Engineer: The target is ribonuclease III from Methanoregulaceae, possibly just one domain of it. Its sequence is: MTQLRSAKDLEDFIDYEFKDLKILEEARRRRAYRNEHPMENKECMDPLATLGDAVLDSIVVLKLYQEGYRSKGKITEKKIEQVKHERTRAFAEKHNLGEYILWGDGEYKQMDTIRKGKAFDAVTEALIGAIFLDAEGREKNGLKTVQEFLEKKNFFNPDS

The starting binder is an antibody Fv: VH: QVQLQQSGTELVMPGASVKMSCKASGYDITSYYVHWVKQRPGQGLEWIGSINGSNGLISHNEKFKGKATLTVDESSSTAYMQLSSLTSEDSAVYFCSRHGGPGGQLPYWGQGTSVTVSS VL: DIVLTQSPAILSVSPGERVSFSCRASQNIRIALHWYQQRTNESPRLIIKYADTLESGIPSRFSGSGSGTDFTLSINSVESEDIADYYCQQAYMYPLTFGGGTKLELK

Where is the site?

Analyst: It is largely helical, centred on target residues E93 to R115, with the N-terminal M1 to R5 alongside. Binder residues carry H: or L:, numbered sequentially along each chain, and unprefixed residues are the target's. All structures and binding changes here come from computational prediction, with no laboratory measurement.

Engineer: Each mutant faces the best design so far, the incumbent. What do L:Y50T and L:L96F do?

Analyst: Predicted binding is sharply reduced. L:Y50 lies against Y108 and K109, while L:L96 grazes L4. Losing the tyrosine ring may matter, but the mutant cannot be placed reliably, and either mutation could be responsible.

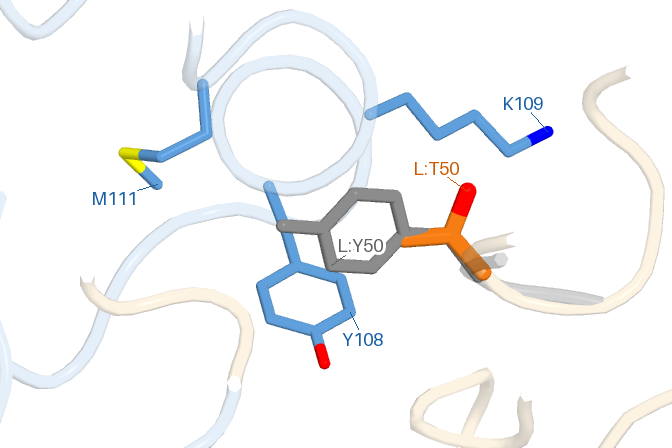
L:Y50T is shown near Y108, K109 and M111, with the old side chain gray, the new one orange and target residues blue. Each close-up shows one of several predicted models, with close polar atoms joined by dashes; the text follows the consensus of the predictions, so the two can differ.

Engineer: How about H:S59Y with L:I31M?

Analyst: They are predicted to destabilize the complex greatly. H:S59 hydrogen-bonds to R5, and L:I31 rests against D105 and K109. The longer replacements may not fit, though there is no dependable structure to check.

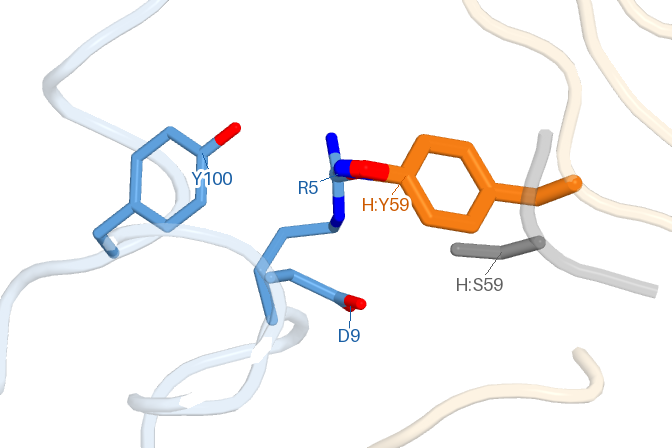
H:S59Y is shown with R5, D9 and Y100.

Engineer: And L:R30L with L:Y94W?

Analyst: Predicted binding is greatly reduced, leaving the mutant's placement uncertain. L:R30 touches target Y33, hydrogen-bonds to the W103 backbone and forms a salt bridge with D105. A leucine side chain can make neither polar interaction. L:Y94 contacts L4 and hydrogen-bonds to R5, so its replacement may also contribute.

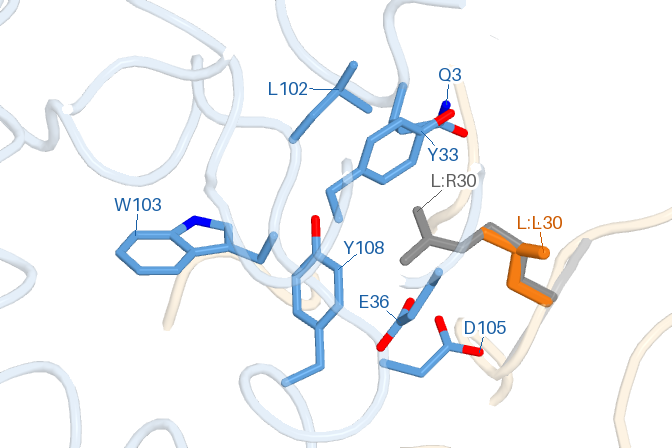
L:R30L is overlaid on the earlier design's pose, near target Y33, W103 and D105.

Engineer: What does L:A32L do?

Analyst: Predicted binding is improved, and this mutant becomes the incumbent. Alanine makes no lasting contact, whereas leucine reaches Y108. L:I31 also gains Y108, and H:P102 gains W103. The larger nonpolar side chain probably fills space beside the target's aromatic ring.

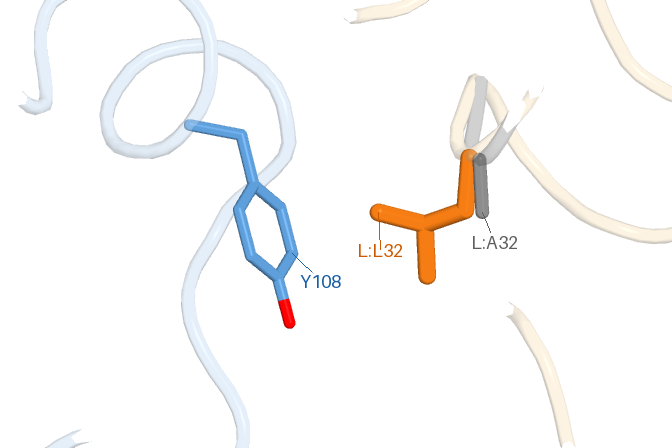
L:A32L is shown with Y108.

Engineer: And L:I31V?

Analyst: Predicted binding is essentially unchanged, so the incumbent stays. Valine keeps isoleucine's contacts with D105, Y108 and K109, suggesting that a smaller branched side chain suffices, although some heavy-chain contacts disappear.

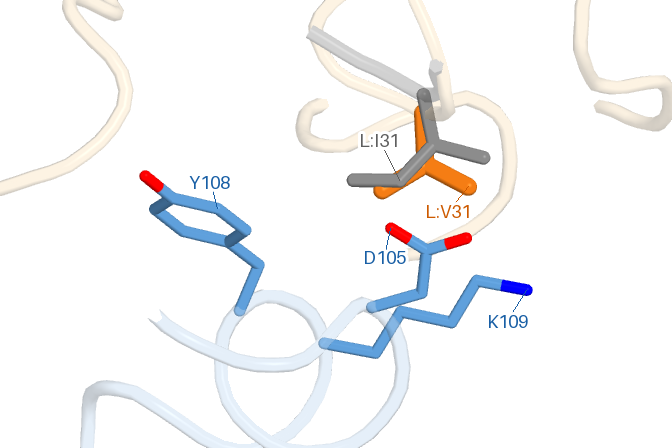
L:I31V is shown with D105, Y108 and K109.

Engineer: What about H:H99N with L:T53W?

Analyst: The pair is predicted to destabilize the complex. Asparagine keeps histidine's hydrogen bond to E99, and tryptophan, like threonine, only brushes K109. L:D52 loses its packing against K109, but the contacts offer no clear cause.

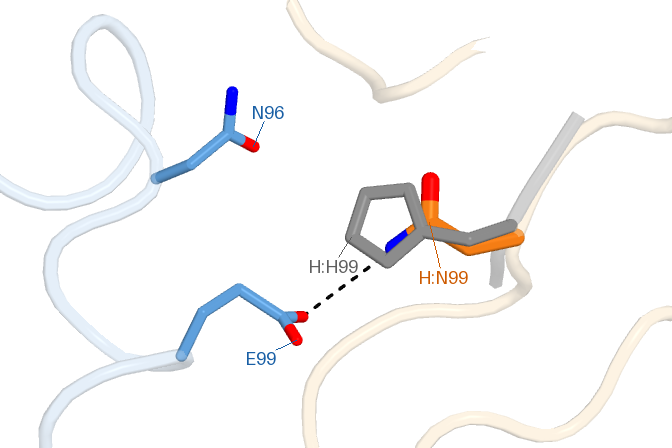
H:H99N is shown with N96 and E99.

Engineer: How do H:Y33K and H:S59G fare?

Analyst: They leave predicted binding about level. H:Y33 contacts R5, N96 and E99. Lysine keeps N96 and forms a salt bridge with E99, but sits near the similarly charged R5, while glycine gives up serine's hydrogen bond to R5. Gains and losses may cancel.

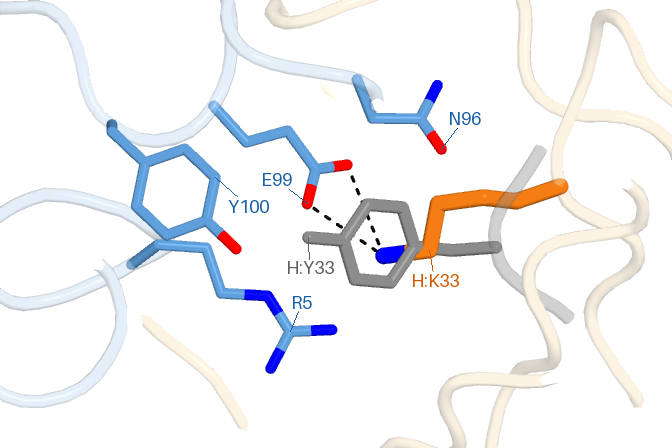
H:Y33K is shown with R5, N96, E99 and Y100.

Engineer: What happens with L:I31K?

Analyst: Predicted binding is reduced. Isoleucine's packing against D105, Y108 and K109 disappears, and the new positive charge lies near K109. Since valine is tolerated, lost packing and repulsion are plausible causes.

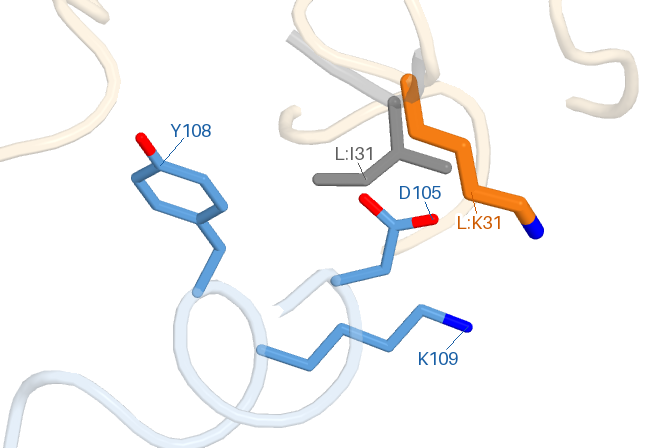
L:I31K is shown with D105, Y108 and K109.

Engineer: And H:S31T with H:S54V?

Analyst: Predicted binding barely moves. Both serines only skim the target around K94. H:T31 makes a backbone hydrogen bond with N96 and H:V54 meets target H95, but these added contacts bring no evident benefit.

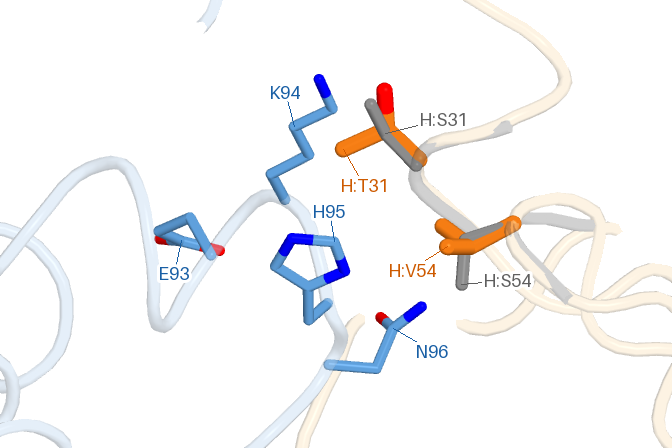
H:S31T and H:S54V are shown with target E93, K94, H95 and N96.

Engineer: What about H:Y33G with H:L57G?

Analyst: Predicted binding is roughly unchanged. Neither glycine holds a contact, although the tyrosine meets R5, N96 and E99 and the leucine grazes D9. H:S50 and L:Y94 also let go of R5, suggesting that these R5 contacts are dispensable.

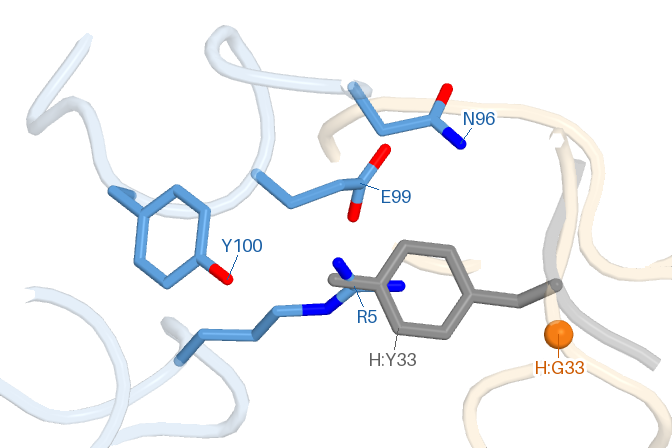
H:Y33G is shown with R5, N96, E99 and Y100.

Engineer: And L:R30G?

Analyst: This mutation is predicted to destabilize the complex. Glycine loses arginine's contacts with target Y33, W103 and D105, and neighbouring L:I31 loses Y108. Arginine's reach and charge probably help hold this loop against the target.

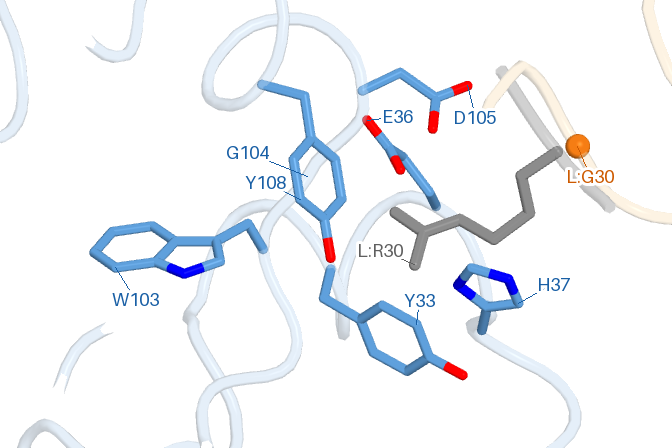
L:R30G is shown with target Y33, W103, D105 and Y108.

Engineer: What do L:L32R and L:A91W do?

Analyst: Predicted binding is strongly reduced. Arginine still lies against Y108 and adds a hydrogen bond to the T2 backbone, while tryptophan presses on L4, which alanine hardly reaches. However, L:R30 loses target Y33 and W103 and gains a salt bridge with E36. The added bulk may disturb its seating.

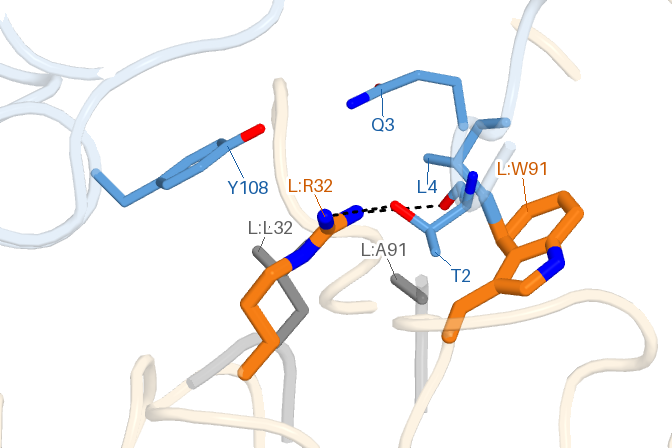
L:L32R and L:A91W are shown with T2, Q3, L4 and Y108.

Engineer: How about H:S54E with H:P102L?

Analyst: Together they are predicted to destabilize the complex severely. Glutamate meets target H95, where serine only brushes K94. Leucine keeps proline's contacts with G98, W103 and M111 and adds E99, Y108 and F120. Yet the H:G100 backbone loses its hydrogen bond to R115. Proline's rigidity may shape this loop, though its effect is not isolated.

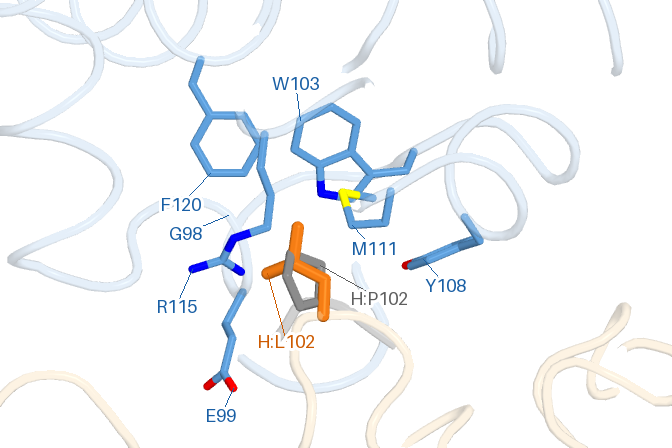
H:P102L is shown with G98, W103, Y108, M111, R115 and F120.

Engineer: And L:L32N with L:A91S?

Analyst: Predicted binding is again much reduced. Polar asparagine scarcely reaches Y108, and L:I31 loses that ring too. Serine, like alanine, only grazes L4. Poorer nonpolar cover for Y108 is a plausible cause, but serine may contribute.

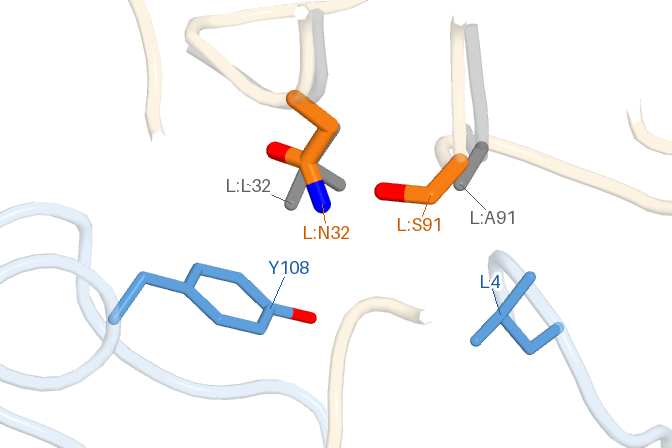
L:L32N and L:A91S are shown with L4 and Y108.

Engineer: What comes of H:S59T with L:Y92H?

Analyst: Predicted binding stays about the same. Threonine preserves serine's hydroxyl and its hydrogen bond to R5. Histidine, like tyrosine, only skims the target's N-terminus. The incumbent still carries L:A32L alone.

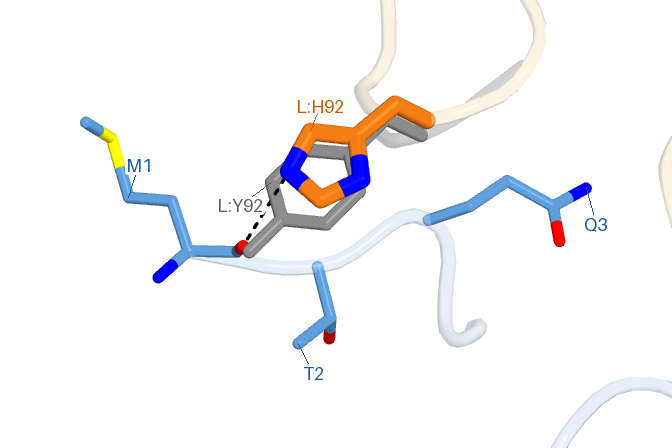
L:Y92H is shown with M1, T2 and Q3.

Engineer: And H:N55Q with L:A91G?

Analyst: They are predicted to stabilize the complex, and both join the incumbent. Glutamine brushes F13 just as asparagine does, and glycine drops alanine's faint contact with L4. Elsewhere, H:H99 gains packing against E99 and H:S50 loses its bond to R5. These contacts do not clearly explain the gain.

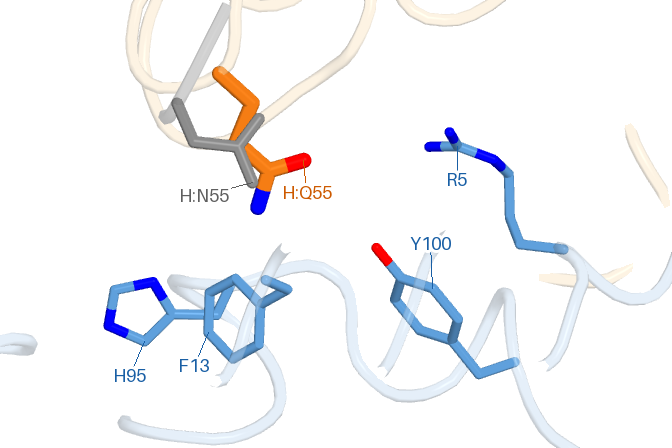
H:N55Q is shown with target R5, F13, H95 and Y100.

Engineer: What about L:T53V with L:Y92F?

Analyst: Predicted binding is improved, and both are kept. Valine settles against K109, which threonine barely reaches. Phenylalanine retains tyrosine's contact with T2, adds M1 and makes a backbone-to-backbone hydrogen bond with Q3. Each mutation removes a hydroxyl, which may favor nonpolar packing, but neither can be credited alone.

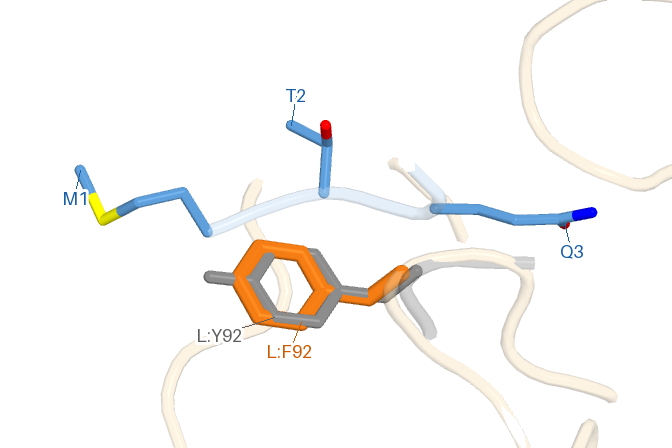
L:Y92F is shown with M1, T2 and Q3.

Engineer: Which design is best overall?

Analyst: The one carrying H:N55Q, L:A32L, L:T53V, L:A91G and L:Y92F. Its predicted binding is greatly improved over the start, with a confidently modelled interface. Its sequence is: VH: QVQLQQSGTELVMPGASVKMSCKASGYDITSYYVHWVKQRPGQGLEWIGSINGSQGLISHNEKFKGKATLTVDESSSTAYMQLSSLTSEDSAVYFCSRHGGPGGQLPYWGQGTSVTVSS VL: DIVLTQSPAILSVSPGERVSFSCRASQNIRILLHWYQQRTNESPRLIIKYADVLESGIPSRFSGSGSGTDFTLSINSVESEDIADYYCQQGFMYPLTFGGGTKLELK

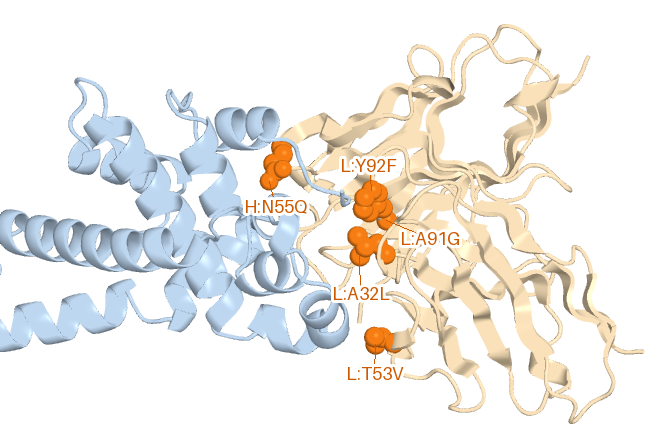
The whole final complex is shown with the target pale blue, the binder pale orange and side chains that differ from the start as orange spheres.

Engineer: So what does this target want from a binder?

Analyst: The predictions favor nonpolar packing around Y108 and K109: leucine at L:32, isoleucine or valine at L:31, and probably tyrosine at L:50. Complementary charges surround that patch, with L:R30 meeting D105, L:D52 meeting K109 and L:K49 meeting D112, though only the arginine is tested. On the heavy chain, the best design keeps H:H99 against E99, H:P102 against M111 and the H:G100 backbone bonded to R115. Paired mutations support glycine at L:91 with glutamine at H:55, and valine at L:53 with phenylalanine at L:92, while H:33 appears tolerant.

The predictions disfavor lysine at L:31 and removal of the L:R30 side chain. Less certainly, they disfavor polar or charged residues at L:32, bulk at L:91 and replacing H:P102. Extra contacts are a poor guide when they come at the expense of the existing ones around W103, Y108 and R115.